# Side-chain substitutions in a minibinder against RecX

The site on this target, the regulatory protein RecX from Marinilabiliaceae, poses a problem of mixed chemistry. Exposed leucines and phenylalanines lie among acidic and basic side chains, so a binder must cover nonpolar surface while accommodating both kinds of charge.

Target sequence: MTFEQALLKASHICARQEKCIFDIQKKLNDWQVEPNIAQRVIDQLIKEKFIDEERYIRFYVKDKFLFNRWGKIKIRWQLKAKQISGKQVDTALEQINMGEYRQALAQLLIQKKRSIKNDDPFKTKASLIRYASSRGFEPPLIYQILDNEVMSDNK

Starting binder, a helical minibinder of 80 residues: EEDLIEEIIKEAKDEIQKLRKDLGNPEKAEEYFNRLRKLVILLRRFGKYLSEEEIKEIIESYKYFVKKIKKIQKEKKKKQ

In silico complex, binder last:
Amino acid sequence: MTFEQALLKASHICARQEKCIFDIQKKLNDWQVEPNIAQRVIDQLIKEKFIDEERYIRFYVKDKFLFNRWGKIKIRWQLKAKQISGKQVDTALEQINMGEYRQALAQLLIQKKRSIKNDDPFKTKASLIRYASSRGFEPPLIYQILDNEVMSDNK
Amino acid sequence: EEDLIEEIIKEAKDEIQKLRKDLGNPEKAEEYFNRLRKLVILLRRFGKYLSEEEIKEIIESYKYFVKKIKKIQKEKKKKQ
């Protein structure tokens, strides 16, 4: 596959969906593109802003928090699997409004609690902790939200 | 390769339609504009030997949205 052929195919993939360097490197490897040509393709994609890691992180964080209802721990680990970590990820995660984050966790747990068929509040609380942890929310926050907003009948 | 360029033309027209509909939604407009920008780059680079009116119309529409997006971003910065 020539540089022009690889560039056209990779550029079109990036135009259809936001992609990071890891995603495109995997495609180029699958197509058996020669390593020096693959590097030139990636460099050109970055130069022309087909790939923009800050933009990718920003959209990824927002999408996974709002639509997949993931907590920051899971978002961070999934980005790390794409070889994206460090200060840019921290900055993007810090842009999530803490009030919205707490509210999203509370709503997630309230909805999950309604689906639990168990009269034992200790078993219910344990199930909710496991559920929110599996979705990537921080344990100290889970305990706080459960105690103050989910397991309380007073407010 | 020519089949891919025809597909890119159709995709660019779709993004133009989406932009016209949702220009007032900043997040969707940014997403659609970024896709259109990428598709226009591809048409300019790989569509050179296709002197087609459709490509010309897409590029003119893109230039229009460049100006509109810059104006909206300027007004958004004034909004505290």

All structures and outcomes here were computed by a predictive model, and none was measured. Substitutions always refer to the binder.

## Leu42Ile

Leu42, on the binder's second helix, packed against target Ser11, His12 and Phe50. Isoleucine enhanced predicted binding, and this variant became the running best.

Ile42 kept the same partners. Binder Phe46 reached target Glu4, while binder Glu30 lost its salt bridge to target Arg58. The branched isomer may have fitted better, though the contacts do not show why.

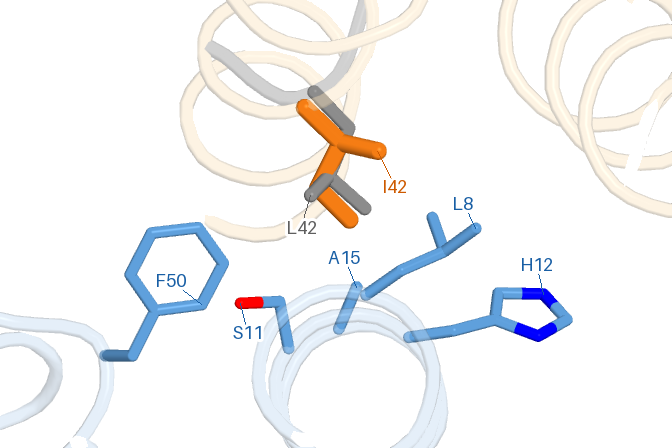
Leu42Ile beside target Ser11, His12 and Phe50, with the old side chain gray, the new one orange and target residues blue. Here and below, any dashes link polar atoms that lie close in one sampled model; the text follows the consensus of the predictions, so the two can differ.

## Arg35Gln

Arg35, on the second helix, only grazed target Ala15 and Arg16. Built from the running best, the glutamine variant was the weaker predicted binder.

Gln35 hydrogen-bonded to the backbone of target Cys14 and Ala15, but the binder's first helix lost the packing of Leu4 and Ile8 around target Leu8 and His12. The new bonds may have favored a pose that sacrificed this packing.

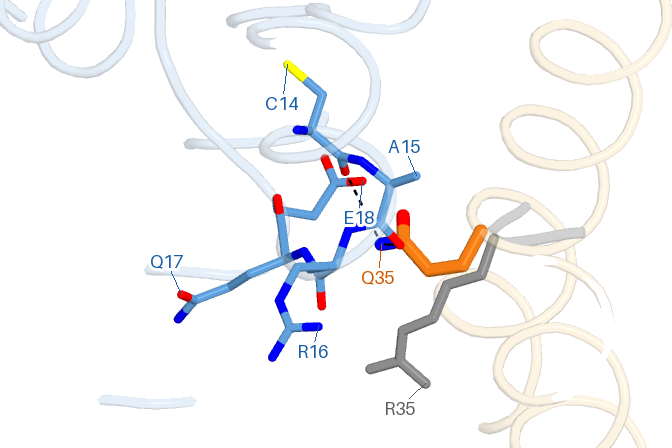
Arg35Gln with target Cys14, Ala15 and Arg16.

## Glu11Asp

Glu11, on the first helix, hydrogen-bonded to target His12 and packed against it. Shortening it had essentially no effect on predicted binding.

Asp11 kept the hydrogen bond and traded the packing for a salt bridge to target Arg16, apparently an even exchange.

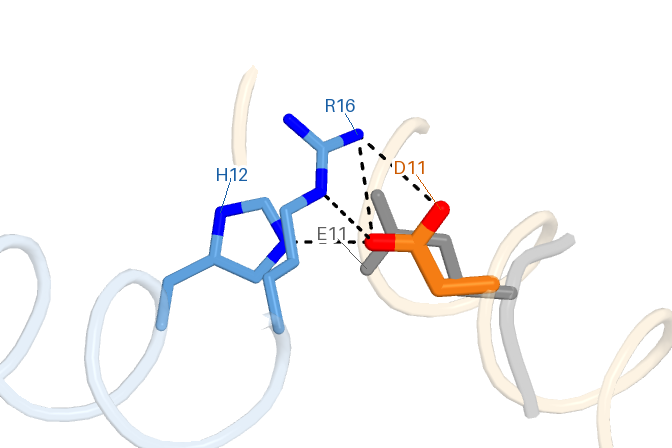
Glu11Asp with target His12 and Arg16.

## Gln17Glu, Glu27Asp and Arg35Gln

Gln17 had no stable target contact, Glu27 on the second helix paired with target Lys62, and Arg35 skimmed target Ala15 and Arg16. Together, the substitutions diminished predicted binding.

Glu17 and Asp27 made no lasting contacts. Gln35 again bonded to the target backbone while the first helix lost packing, so it may have been enough to explain the decline.

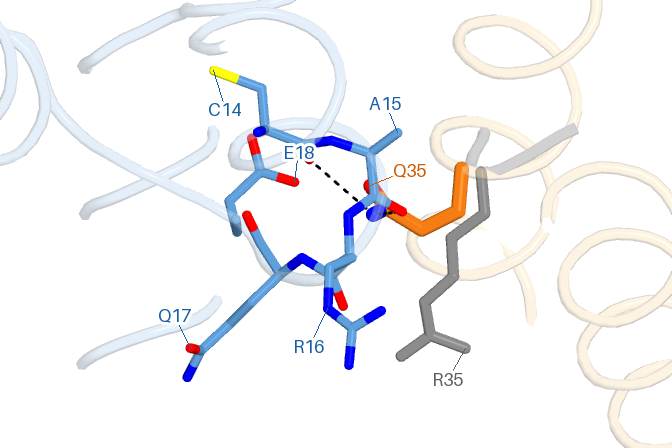
Arg35Gln in this variant, with target Cys14, Ala15 and Arg16.

## Glu11Asp, Glu31Arg and Arg35Gln

Glu11 touched target His12, Glu31 on the second helix had no steady partner, and Arg35 lay at the edge of target Ala15 and Arg16. The variant was predicted to be neither stronger nor weaker than the running best.

Asp11 disengaged, and Gln35's backbone bonds again came with lost first-helix packing. Arg31, however, lay against target Phe59 and formed a salt bridge with Asp63, which plausibly offset those losses.

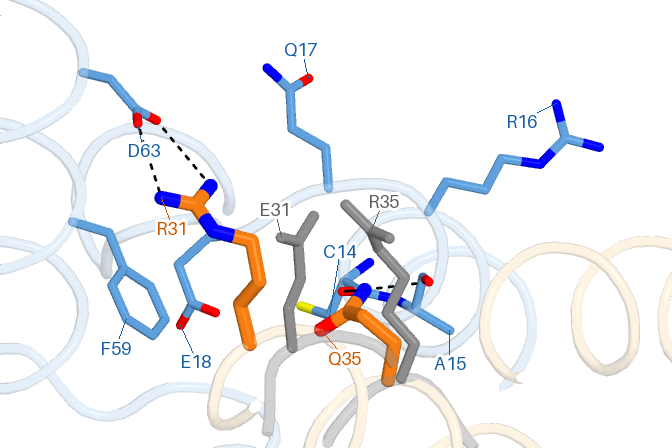
Arg35Gln and Glu31Arg with target Cys14, Ala15, Phe59 and Asp63.

## Glu31Arg, Arg35Gln and Leu39Ser

Glu31 was unpaired, Arg35 brushed target Ala15 and Arg16, and Leu39, on the same helix, packed against Ala15. The predicted effect was favorable, and this variant became the running best.

Arg31 again engaged target Phe59 and Asp63, and binder Glu30 regained target Arg58. This time Gln35, like Ser39, made only glancing contact, and the first helix kept its packing. The smaller serine may have allowed both ends of the interface to settle, but no substitution can be credited individually.

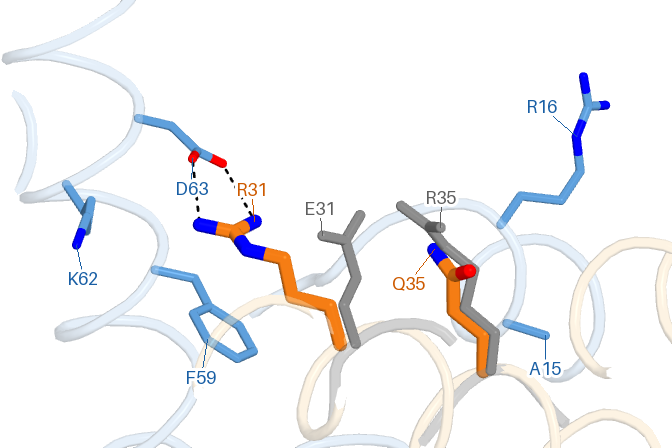
Glu31Arg and Arg35Gln with target Ala15, Arg16, Phe59 and Asp63.

## Lys68Gln

Lys68, on the third helix, had no stable target contact. Predicted binding was unaffected by the substitution. Gln68 also stayed clear of the target, so the lost charge was probably too remote to matter.

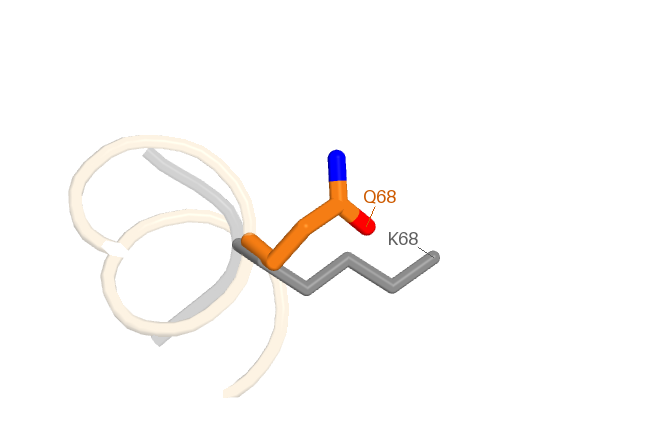
Lys68Gln, with no target residue close enough to draw.

## Arg37Lys

Arg37, on the second helix, hydrogen-bonded to the backbone of target Glu48 and Lys49 and packed against Lys49, despite the like charge of nearby Arg55. The lysine variant was a far weaker predicted binder.

Lys37 held no steady contact, and binder Glu27 and Glu30 lost contacts with the target's Arg58, Phe59 and Lys62. Charge alone was evidently insufficient. Arginine's longer reach and flat guanidinium group, which can donate several hydrogen bonds at once, probably anchored the helix.

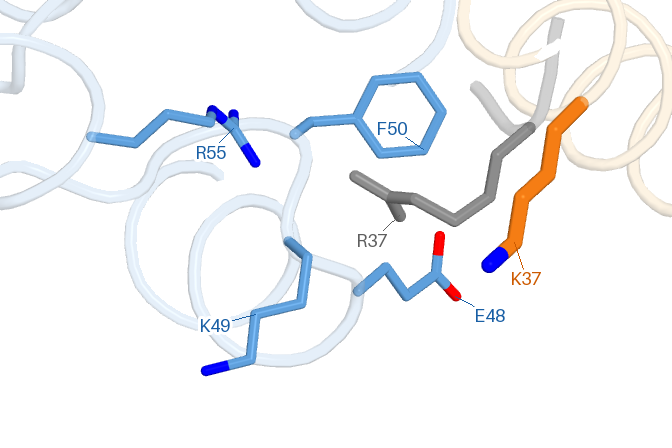
Arg37Lys with target Glu48, Lys49, Phe50 and Arg55.

## Asp22Val, Ser61Ala and Ile72Leu

Asp22 on the first helix and Ser61 and Ile72 on the third all lacked target partners. The combined effect on predicted binding was negligible, consistent with the new side chains also staying off the interface.

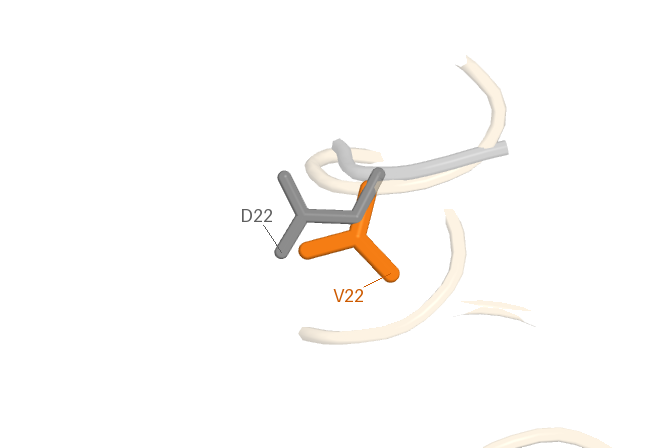
Asp22Val, with no target residue within drawing range.

## Glu27Asp, Ala29Ser and Ile69Gln

Glu27 packed and paired with target Lys62, close to the like charge of Asp63. Ala29 on the second helix and Ile69 on the third had no steady target contacts. Predicted binding was sharply diminished.

None of the new residues engaged the target, and binder Leu4 lost target Leu8 and His12. Aspartate's shorter reach may have contributed, or the polar replacements may have unsettled the binder's own fold.

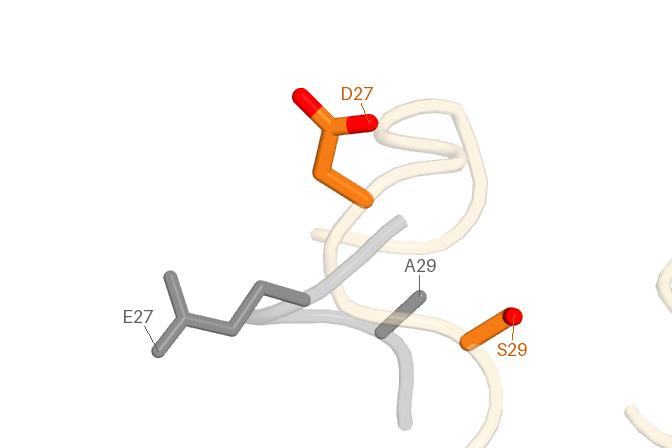
Glu27Asp and Ala29Ser, with the old binder laid onto the new pose and no target residue near enough to draw.

## Glu11Asp in the Arg31 background

In the running best, Glu11 hydrogen-bonded to target His12, formed a salt bridge with Arg16 and packed against both. The aspartate variant was predicted to bind about equally well.

Asp11 retained only the salt bridge, while binder Glu7 picked up target His12, perhaps compensating.

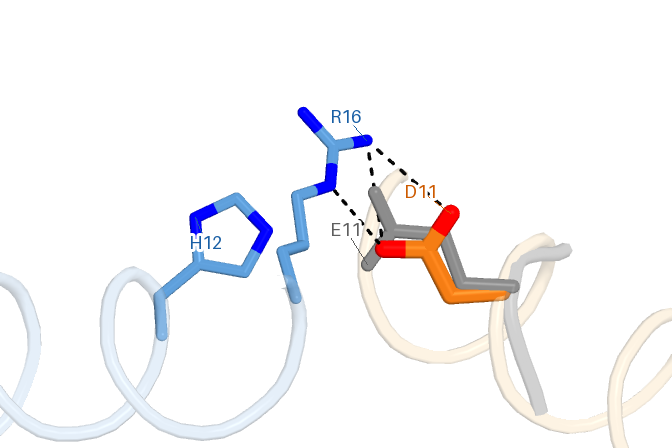
Glu11Asp beside target His12 and Arg16.

## Glu1Ser, Glu27Asp and Lys56Gln

Glu1, at the binder's N-terminus, rested on target Leu8, Glu27 packed and paired with target Lys62, and Lys56 on the third helix had no partner. The predicted effect was strongly unfavorable.

Ser1 lost Leu8, Gln56 stayed unengaged, and Asp27 kept the salt bridge without the packing. These modest changes do not readily explain so large a drop.

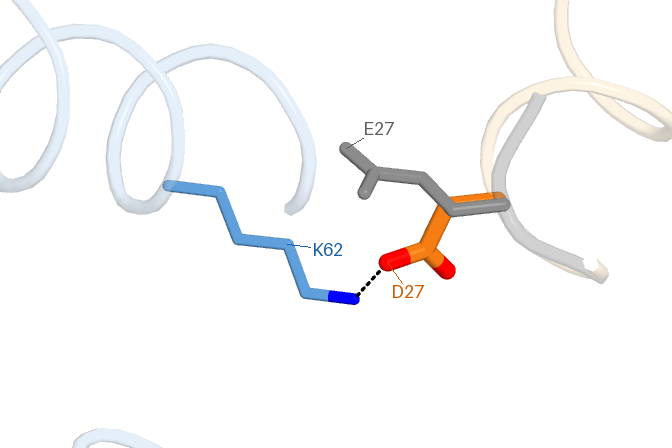
Glu27Asp with target Lys62.

## Leu4Phe, Glu27Arg and Phe46Met

Leu4 covered target Leu8 and His12, Glu27 paired with target Lys62, and Phe46 on the second helix touched target Glu4, Leu7 and Leu8. The combination left predicted binding about unchanged.

Phe4 kept leucine's partners, whereas Met46 retained only Leu8. Arg27 packed against target Phe59 and Lys62 and paired with Asp63. Gains and losses may have cancelled.

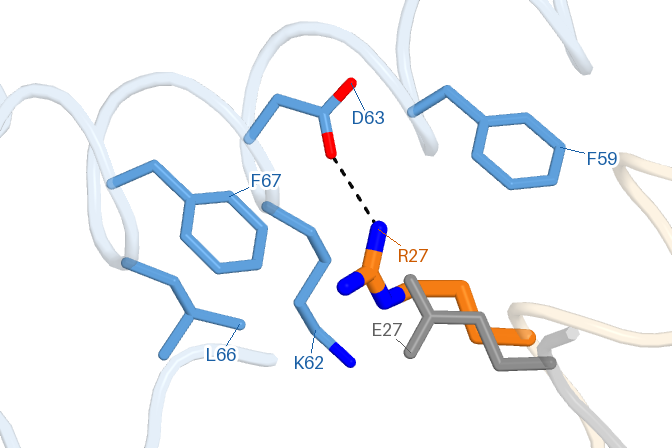
Glu27Arg with target Phe59, Lys62 and Asp63.

## Glu27Leu

Glu27 offered target Lys62 both packing and a salt bridge, while sitting near Asp63. The leucine variant was modelled as neither stronger nor weaker.

Leu27 packed against target Phe59 and Lys62. Added nonpolar contact and relief from like charge apparently made the salt bridge dispensable.

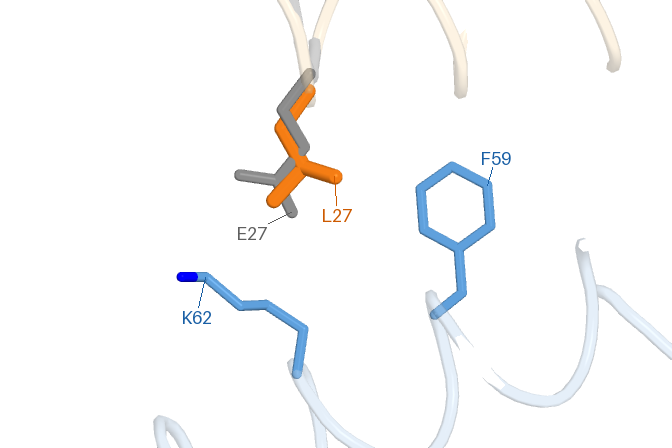
Glu27Leu with target Phe59 and Lys62.

## Ile8Lys, Asn34Gln and Arg45Leu

Ile8 packed against target His12. On the second helix, Asn34 touched target Arg55, and Arg45 lay on target Leu7 and paired with Glu48. The effect on predicted binding was heavily unfavorable.

Gln34 gained a hydrogen bond to Arg55, but Leu45 merely packed against Glu48, Lys8 disengaged, and binder Leu4 and Glu11 lost contacts with His12. The lost salt bridge and loosened first helix were both plausible causes.

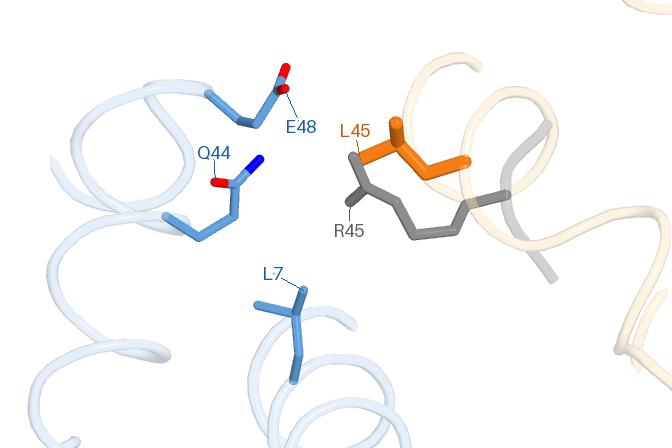
Arg45Leu with target Leu7, Gln44 and Glu48.

## Glu11Asp, Arg31Tyr and Ile41Thr

Glu11 engaged target His12 and Arg16, Arg31 engaged target Phe59 and Asp63, and Ile41 on the second helix covered target Glu48 and Phe50. Predicted binding was greatly diminished.

Asp11 kept only Arg16, Tyr31 hardly reached Phe59, and Thr41 retained only Phe50. Binder Glu30 also lost target Arg58 and Phe59. Since Glu11Asp alone was tolerated, the change at position 31, at 41 or at both was the likelier cause.

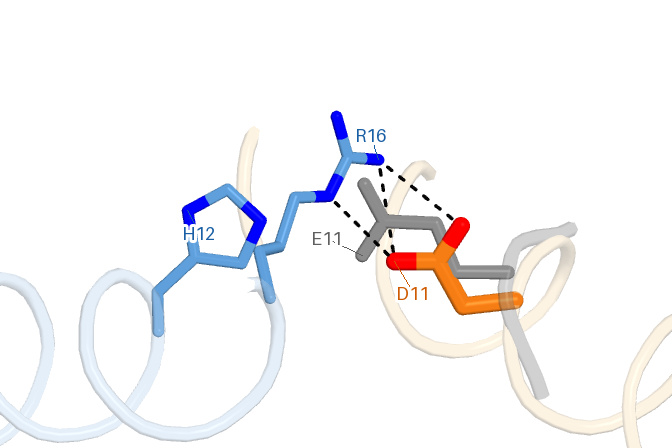
Glu11Asp in this variant, with target His12 and Arg16.

## The resulting design

The best design overall carried Leu42Ile, Glu31Arg, Arg35Gln and Leu39Ser. It was predicted to bind better than the starting binder, with a confidently modelled interface.

Final sequence: EEDLIEEIIKEAKDEIQKLRKDLGNPEKAERYFNQLRKSVIILRRFGKYLSEEEIKEIIESYKYFVKKIKKIQKEKKKKQ

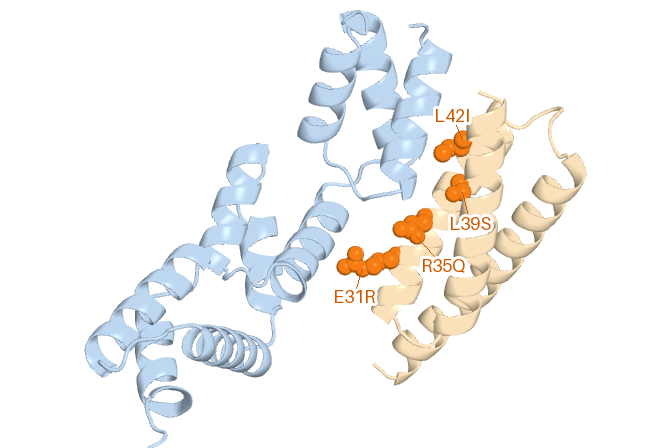
The whole final complex, with the target pale blue, the binder pale orange and side chains that differ from the start as orange spheres.

## What this target wants from a binder

The predictions favored an interface carried by the binder's second helix. The clearest preference was for arginine at position 37, bonded to the backbone of target Glu48 and Lys49, where even lysine was costly. Isoleucine was preferred to leucine at 42, against target Ser11 and Phe50. Evidence from combined substitutions also supported Arg31 at target Phe59 and Asp63, Ile41 on target Phe50, and Arg45 paired with target Glu48. Lys38, which paired with target Glu18, was never varied.

On the first helix, the predictions favored keeping nonpolar residues at 4 and 8 against the target's Leu8 and His12 patch. Position 11 accepted either acid, and 27 accepted glutamate, leucine or, in combination, arginine.

They argued against Gln35 on its own, whose extra hydrogen bonds came with lost packing; it was part of a gain only alongside Arg31 and Ser39. Asp27 also warrants caution, since every variant containing it had weaker predicted binding, although it was never tested alone.